# Side-chain swaps in a minibinder against a DNA cytosine methyltransferase

The target is a DNA cytosine methyltransferase from Gammaproteobacteria, possibly a single domain of it.

Target sequence: MSKAPVVIDLFCGCGGFGLGAKLAGFDVIAAVDIDATLQSAYARNFPNTKIINGDISLLGESEWNSIILSKKIDGIIGGPPCQGYSRMGHSDVNDPRRSLLRHFFRTVNIIKPKFFVMGNVECTMDEKNVYELKSALKILDADYQVLDPMIIDASDFGAPTRRRRVVVIGFIILT

Starting binder: MIKKFFDVLGKDALVYILRFIFAFFDEDDLTDKYYSDDFRKLYKKLRKLLSKDVDDYSDDDYKELEELLEEFIKIMKKQ

A model of the two together, with the target as the first chain:
Amino acid sequence: MSKAPVVIDLFCGCGGFGLGAKLAGFDVIAAVDIDATLQSAYARNFPNTKIINGDISLLGESEWNSIILSKKIDGIIGGPPCQGYSRMGHSDVNDPRRSLLRHFFRTVNIIKPKFFVMGNVECTMDEKNVYELKSALKILDADYQVLDPMIIDASDFGAPTRRRRVVVIGFIILT
Amino acid sequence: MIKKFFDVLGKDALVYILRFIFAFFDEDDLTDKYYSDDFRKLYKKLRKLLSKDVDDYSDDDYKELEELLEEFIKIMKKQ
Repeated sequence: MSKAPVVIDLFCGCGGFGLGAKLAGFDVIAAVDIDATLQSAYARNFPNTKIINGDISLLGESEWNSIILSKKIDGIIGGPPCQGYSRMGHSDVNDPRRSLLRHFFRTVNIIKPKFFVMGNVECTMDEKNVYELKSALKILDADYQVLDPMIIDASDFGAPTRRRRVVVIGFIILT
Repeated sequence: MIKKFFDVLGKDALVYILRFIFAFFDEDDLTDKYYSDDFRKLYKKLRKLLSKDVDDYSDDDYKELEELLEEFIKIMKKQ
């Protein structure tokens, strides 16, 4: 009998990743987001998940060890909040949300899952954001192989805005 | 590359990951969007295969999954 992957959901407040994780059948043991108001729908979908209302930048090795409690983690999923992406011209280089890409991969290095799936909103698609993604990927432990990013367009479902996502998948290389 | 992906993650984990990725697609988006007929045919094949219980996958099912995934990645890079 196959067993659903055990995962941690970073930046869980957007709901789209949480619903996708439920539909996929992942076993989400912990979910992190700084915004408490987005977590009630997540808790409904994942009543057994440990919801962590906090800043991912403050979660280091000791914090994650106490959250995981020696459980084997198969995967990490997540991405920055979709509503955080803006088409305003001055938000890209100095936007604090770009540091969240670095914290995602820093967390991958701490937990060392078998795989990760990072979904990201449109803010990573222009030249400056692509540079930031490539820079953040250099943080990632060399034990990981990363597939070329994929662009997924899920616009026009009656949604008020066009939504495109970059999906970055990586997996650990066994030696 | 795709075979190494299977070897590292195990065949079962890959199915869950692909189901998660496909949760980003809505069927209604695929009917009148920028996606080609080739992409729509591929998506239907993948969705059918991924709906099957993981415990029921044969070796041939995993071979088909690998082939379809390689085509899917190629097409998605062109989008």

All structures and all effects of sequence changes described here are computed, not measured.

## The first two helices and a distant loop

The first design carries A13L and Y16N. Its predicted hold on the target is neither tighter nor looser than that of the parent, meaning the best design so far. Binder Ala13 only grazes target Pro5, whereas leucine rests against Pro5, Phe26, Lys114 and Phe115. Asn16 keeps target Pro5 and Phe26 but gives up the tyrosine's contacts with Lys3, Ala4 and Gly25. The gain and loss may cancel, and the parent stays.

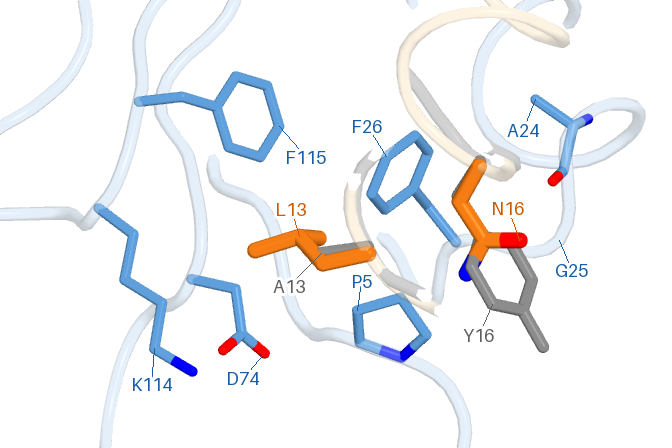
Y16N and A13L near target Pro5, Phe26, Lys114 and Phe115, with old side chains in gray, new ones in orange and target residues in blue. Only one of the repeated predictions is pictured each time, with dashes for its possible hydrogen bonds; the description keeps to bonds found in a majority of the models.

Put simply, L9W with D12T is predicted to make the binder stick less tightly. In the parent, Leu9 lies against target Lys114, Phe115 and Phe171, and Asp12 against target Ser2. The new design cannot be placed reliably. Tryptophan may be too bulky for the leucine's site, but either swap could be responsible, and both are dropped.

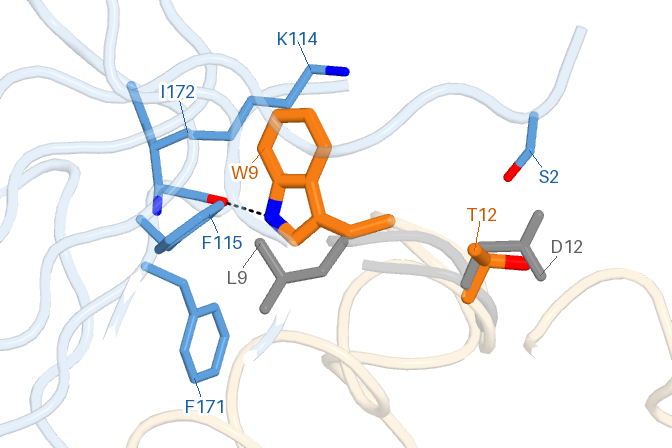
L9W and D12T near target Ser2, Lys114, Phe115 and Phe171.

Following D55G and I73V, the target is expected to be bound about as well as by the parent. Glycine removes the hydrogen bonds from binder loop residue Asp55 to target Ser2, but binder Asp12 forms one to that serine, perhaps compensating. Position 73, in helix 5, has no lasting target contact before or after. Neither swap is kept.

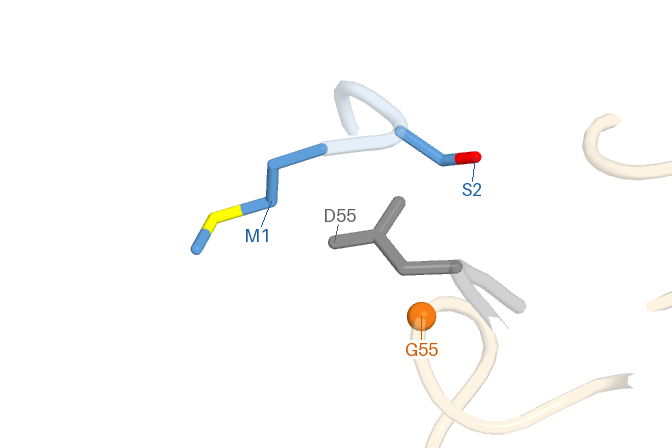
D55G near target Met1 and Ser2.

With F5P and I17V, the modelled grip is about the same. Binder Phe5 touches target Leu147 and Phe171, while proline keeps only Phe171. Val17 retains the isoleucine's contact with target Phe115 and adds Phe171. The binder also shifts, so that its Ile73 meets target Leu147 as its Met1 leaves, which may offset the lost ring. The parent is retained.

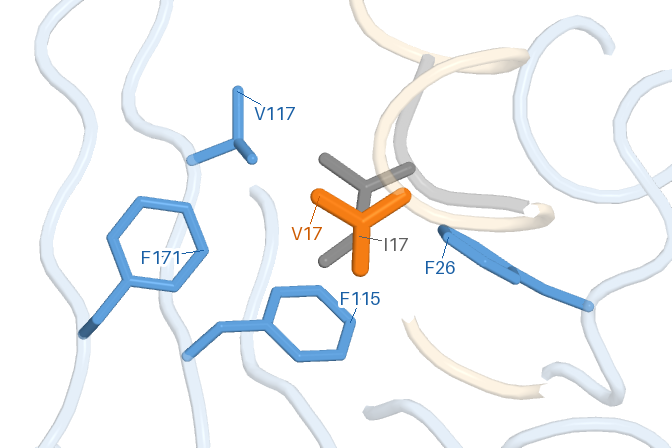
I17V near target Phe115 and Phe171.

K4L together with Y16R weakens predicted binding. The parent's Lys4 merely brushes target Gln145, Phe171 and Ile173, while Tyr16 spreads over target Lys3 to Pro5, Gly25 and Phe26. No dependable arrangement emerges for the new design, so contacts cannot explain the decline, and the pair is discarded.

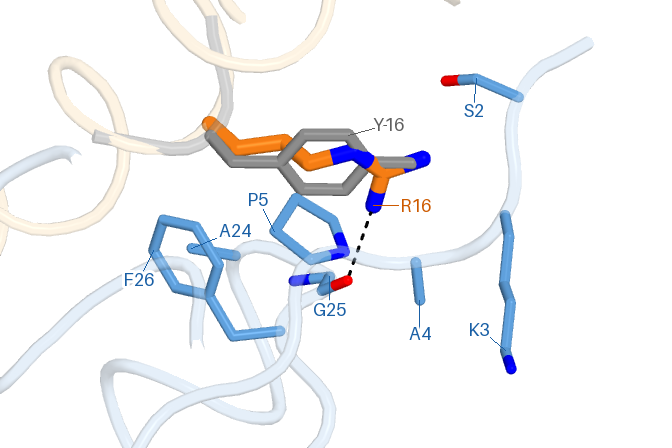
Y16R near target Lys3, Pro5, Gly25 and Phe26.

The next design combines K4M and V8Y, and its computed hold is essentially unchanged. Binder Met4 settles against target Gln145 and Phe171, which the lysine hardly reached. Tyr8 keeps the valine's contact with target Phe171 and trades Ile172 for Ile173. This edge of helix 1 seems to accept more hydrophobic bulk without rewarding it, and the parent stands.

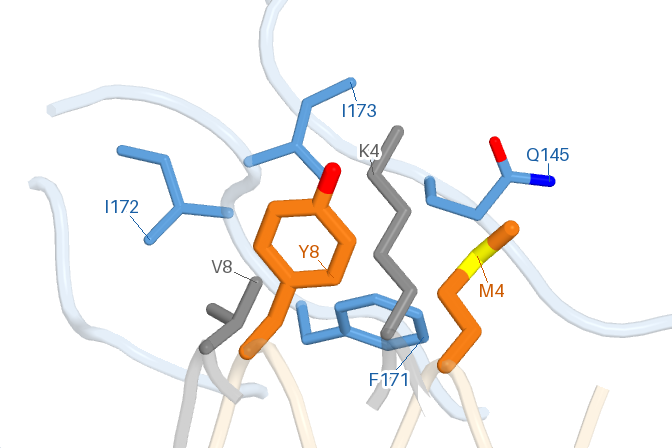
V8Y and K4M near target Gln145, Phe171, Ile172 and Ile173.

Y16A with R19Y is predicted to make the binder stick far less tightly. Alanine removes the ring that covered target Pro5, Gly25 and Phe26, and tyrosine replaces an arginine that rested on target Ala24. The resulting complex is too uncertain to read. Lost coverage at binder position 16 is a plausible cause, though crowding at 19 could contribute. Both swaps are rejected.

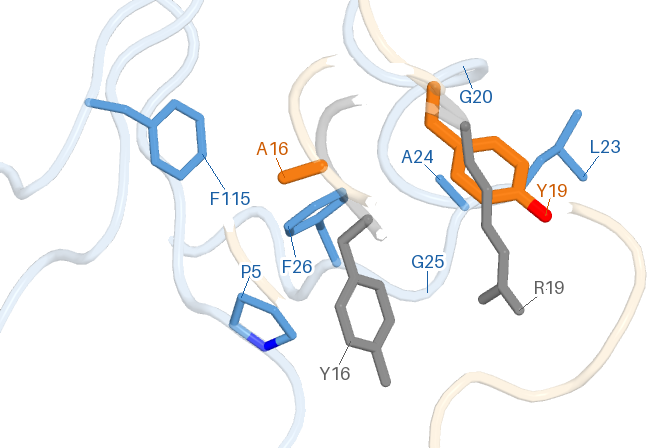
Y16A and R19Y near target Pro5, Ala24, Gly25 and Phe26.

Following F5L and R19E, the target is expected to be bound worse than by the parent. The first swap shrinks the binder side chain against target Leu147 and Phe171, and the second reverses the charge beside target Ala24. Without a trustworthy placement these effects cannot be separated, and neither swap goes forward.

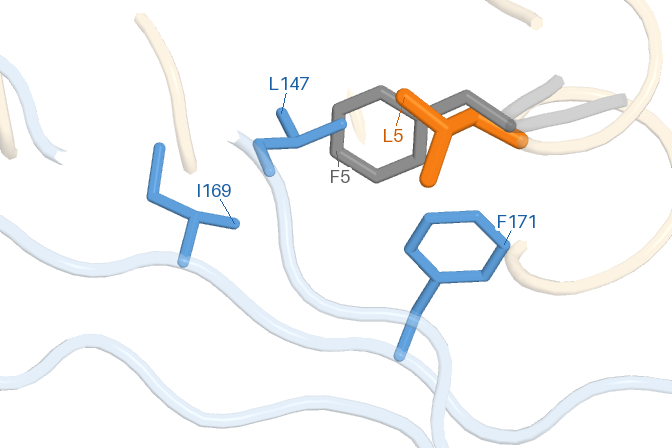
F5L near target Leu147, Ile169 and Phe171.

## The face of the target's sheet and its rim

With A13I and I21V, the binder is predicted to grip the target better. Where Ala13 only skimmed target Pro5, isoleucine reaches Phe115, which binder Leu9 now leaves. Val21 keeps the isoleucine's contact with target Ile169 and adds Met150, and binder Tyr34 meets target Ala154. More bulk at 13 and less at 21 may seat helix 2 better on these hydrophobic strands. This design becomes the parent.

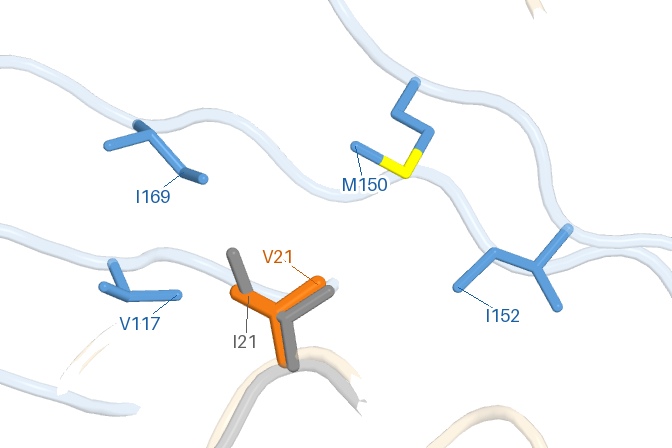
I21V near target Val117, Met150, Ile152 and Ile169.

V8S together with Y16R improves predicted binding. Ser8 sits against target Phe171, which Val8 only skims in this parent. Arg16 loses target Ala4 but lays its long chain over Pro5, Gly25 and Phe26 and hydrogen-bonds to the Gly25 backbone. Binder Ile2 and Phe5 gain target Leu147, and Phe5 also gains Ile169. Since Y16R fared worse alongside K4L on the earlier parent, its value may depend on the surrounding swaps. Both changes are carried forward.

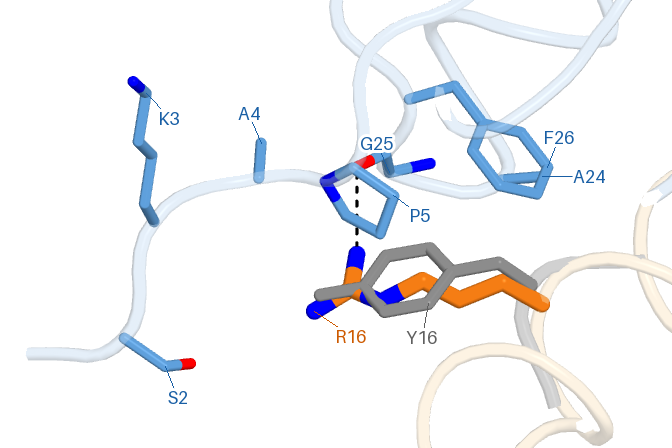
Y16R near target Ala4, Pro5, Gly25 and Phe26.

The swaps L9I and I17M come next, leaving the modelled hold neither tighter nor looser. Binder Ile9 adds target Phe171 to Lys114, and the longer Met17 reaches beyond Phe115 to Val117, Ile169 and Phe171. However, the binder moves, and its Met1 loses target Gln145, Leu147 and Phe171. Packing appears to be redistributed with no net gain, so the parent is unchanged.

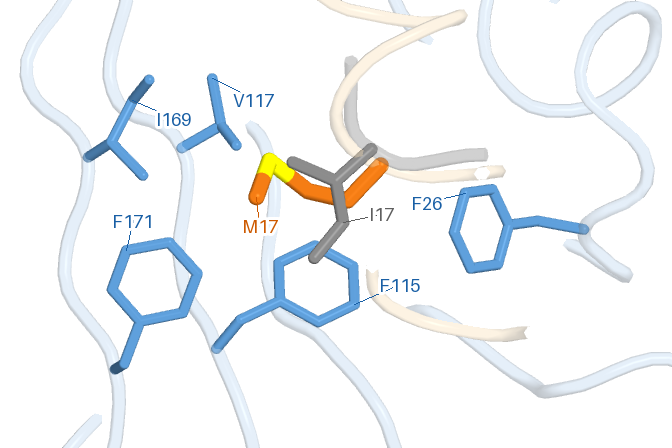
I17M near target Phe115, Val117, Ile169 and Phe171.

In short, F5R with F24I is predicted to make the binder stick much less tightly. Arg5 touches target Gln145 and Phe171 but abandons Leu147 and Ile169. Ile24 keeps target Phe17 while losing Val167 and a backbone hydrogen bond to Arg165. The binder shifts and its Met1 disengages. Removing both rings, and putting a charge beside a hydrophobic patch, probably explains the drop, though each swap's share is unknown. Neither is kept.

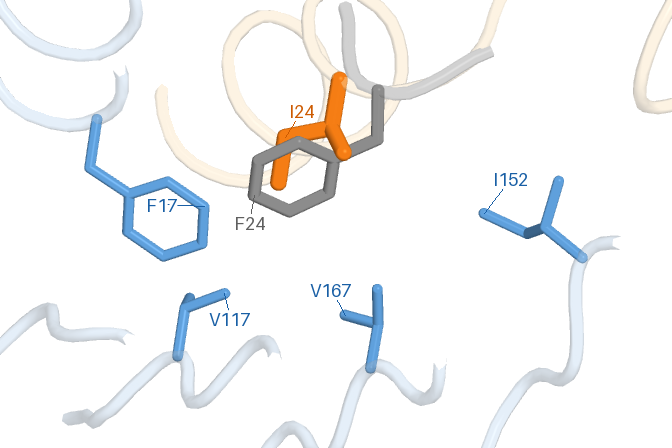
F24I near target Phe17 and Val167.

Following I2Y and R16L, the target is expected to be bound less well than by the parent. Binder Tyr2 touches target Leu147 as isoleucine did. Leu16 still covers target Pro5, Gly25 and Phe26 and adds the target's Met1, but it cannot supply the side-chain hydrogen bond to Gly25. Binder Phe72 and Ile73 also leave target Met150. Either loss could matter, and the design is set aside.

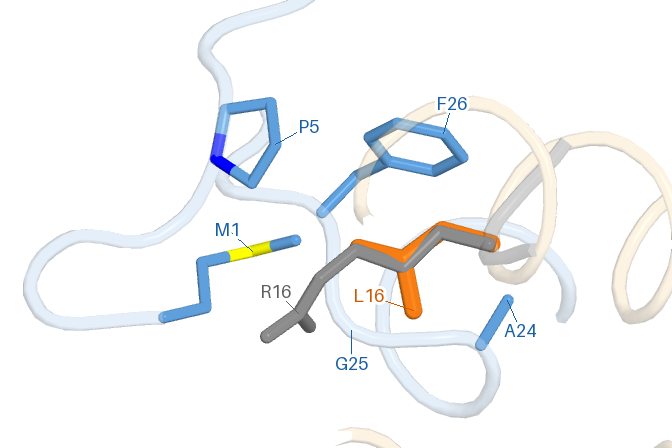
R16L near target Met1, Pro5, Gly25 and Phe26.

With I2V and F5L, the computed grip is worse. Binder Val2 no longer holds target Leu147, and Leu5 keeps Phe171 but loses Leu147 and Ile169. Farther along, binder Val21 and Phe24 lose target Val167. Shortening both side chains seems to uncover the Leu147 patch, and a new hydrogen bond from binder Ser8 to the target Ile172 backbone does not make up for it. The parent remains.

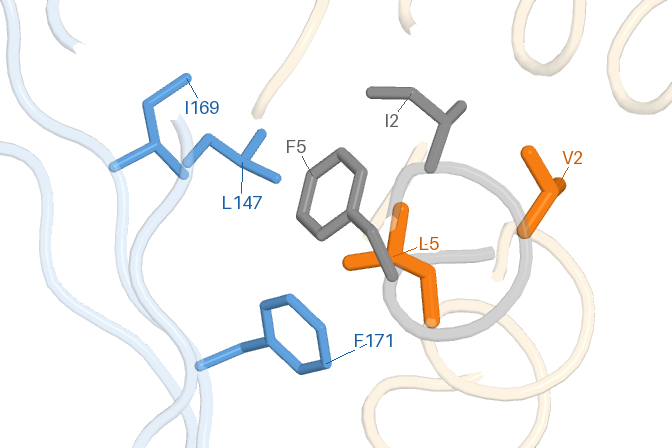
F5L and I2V near target Leu147, Ile169 and Phe171.

R19H together with F25L improves predicted binding. His19, like the arginine in this parent, only brushes target Ala24. Leu25, in the loop after helix 2, lightly touches target Ile152 and Val167, whereas phenylalanine rested on Ile152. These contacts do not explain the gain. It may come from nearby adjustments: binder Leu9 regains target Phe171, Phe24 reaches target Gly119, and Arg16 moves its hydrogen bond to the target Ala24 backbone. Both swaps are kept.

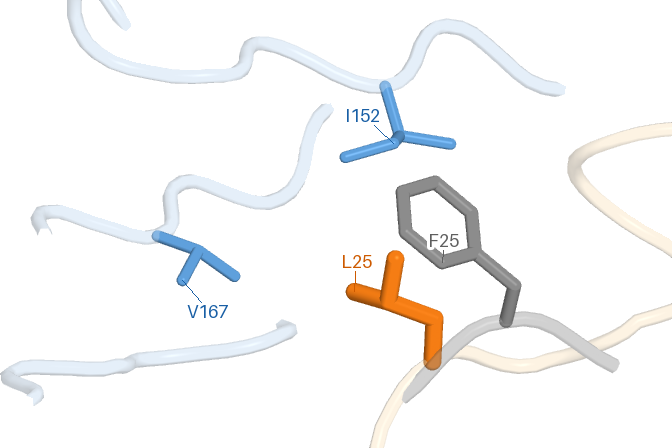
F25L near target Ile152 and Val167.

## The whole interface

The best design overall carries V8S, A13I, Y16R, R19H, I21V and F25L. It is predicted to bind far better than the starting binder, and its interface is modelled with confidence.

Final binder: MIKKFFDSLGKDILVRILHFVFAFLDEDDLTDKYYSDDFRKLYKKLRKLLSKDVDDYSDDDYKELEELLEEFIKIMKKQ

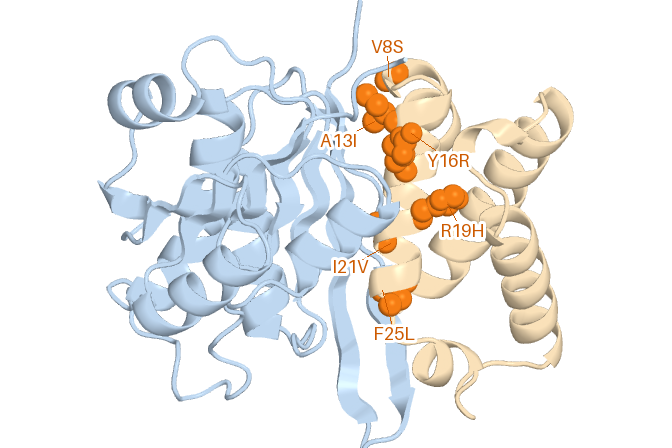
The final complex, with the target in pale blue, the binder in pale orange and side chains that differ from the start as orange spheres.

Because swaps came in pairs, every preference at a single position is an inference. The predictions favor broad hydrophobic coverage of target Phe115, Val117, Leu147, Ile169 and Phe171. Binder helix 1 contributes Met1, Ile2, Phe5 and Leu9, while a small serine suffices at 8. Phenylalanine is the safest choice at 5: leucine and arginine appear only in poorer designs, although proline is tolerated alongside I17V.

In helix 2, the predictions favor branched aliphatic side chains at 13 and 21, and accept valine, isoleucine or methionine at 17. Binder Phe20, never swapped, and Phe24 both meet target Phe17 and the neighboring strands. Position 16 appears to suit a side chain that covers target Pro5 and Phe26 and has a polar end, with arginine in the best design reaching the target backbone.

Untested contacts complete the modelled interface. Binder Asp26 and Asp29 form salt bridges with target Arg165, Asp29 also with Arg163, and binder Lys77 with target Asp148. Binder Asp32 and Tyr35 hydrogen-bond to target Ser155 and Asp153, respectively, while binder Phe72, Ile73 and Met76 cover target Met150.

The predictions argue against shrinking binder positions 2 and 5 together or replacing both Phe5 and Phe24. They also suggest caution with tryptophan at 9, alanine or leucine at 16, and tyrosine or glutamate at 19. Added contacts appear to be of little use when they come at the cost of packing elsewhere.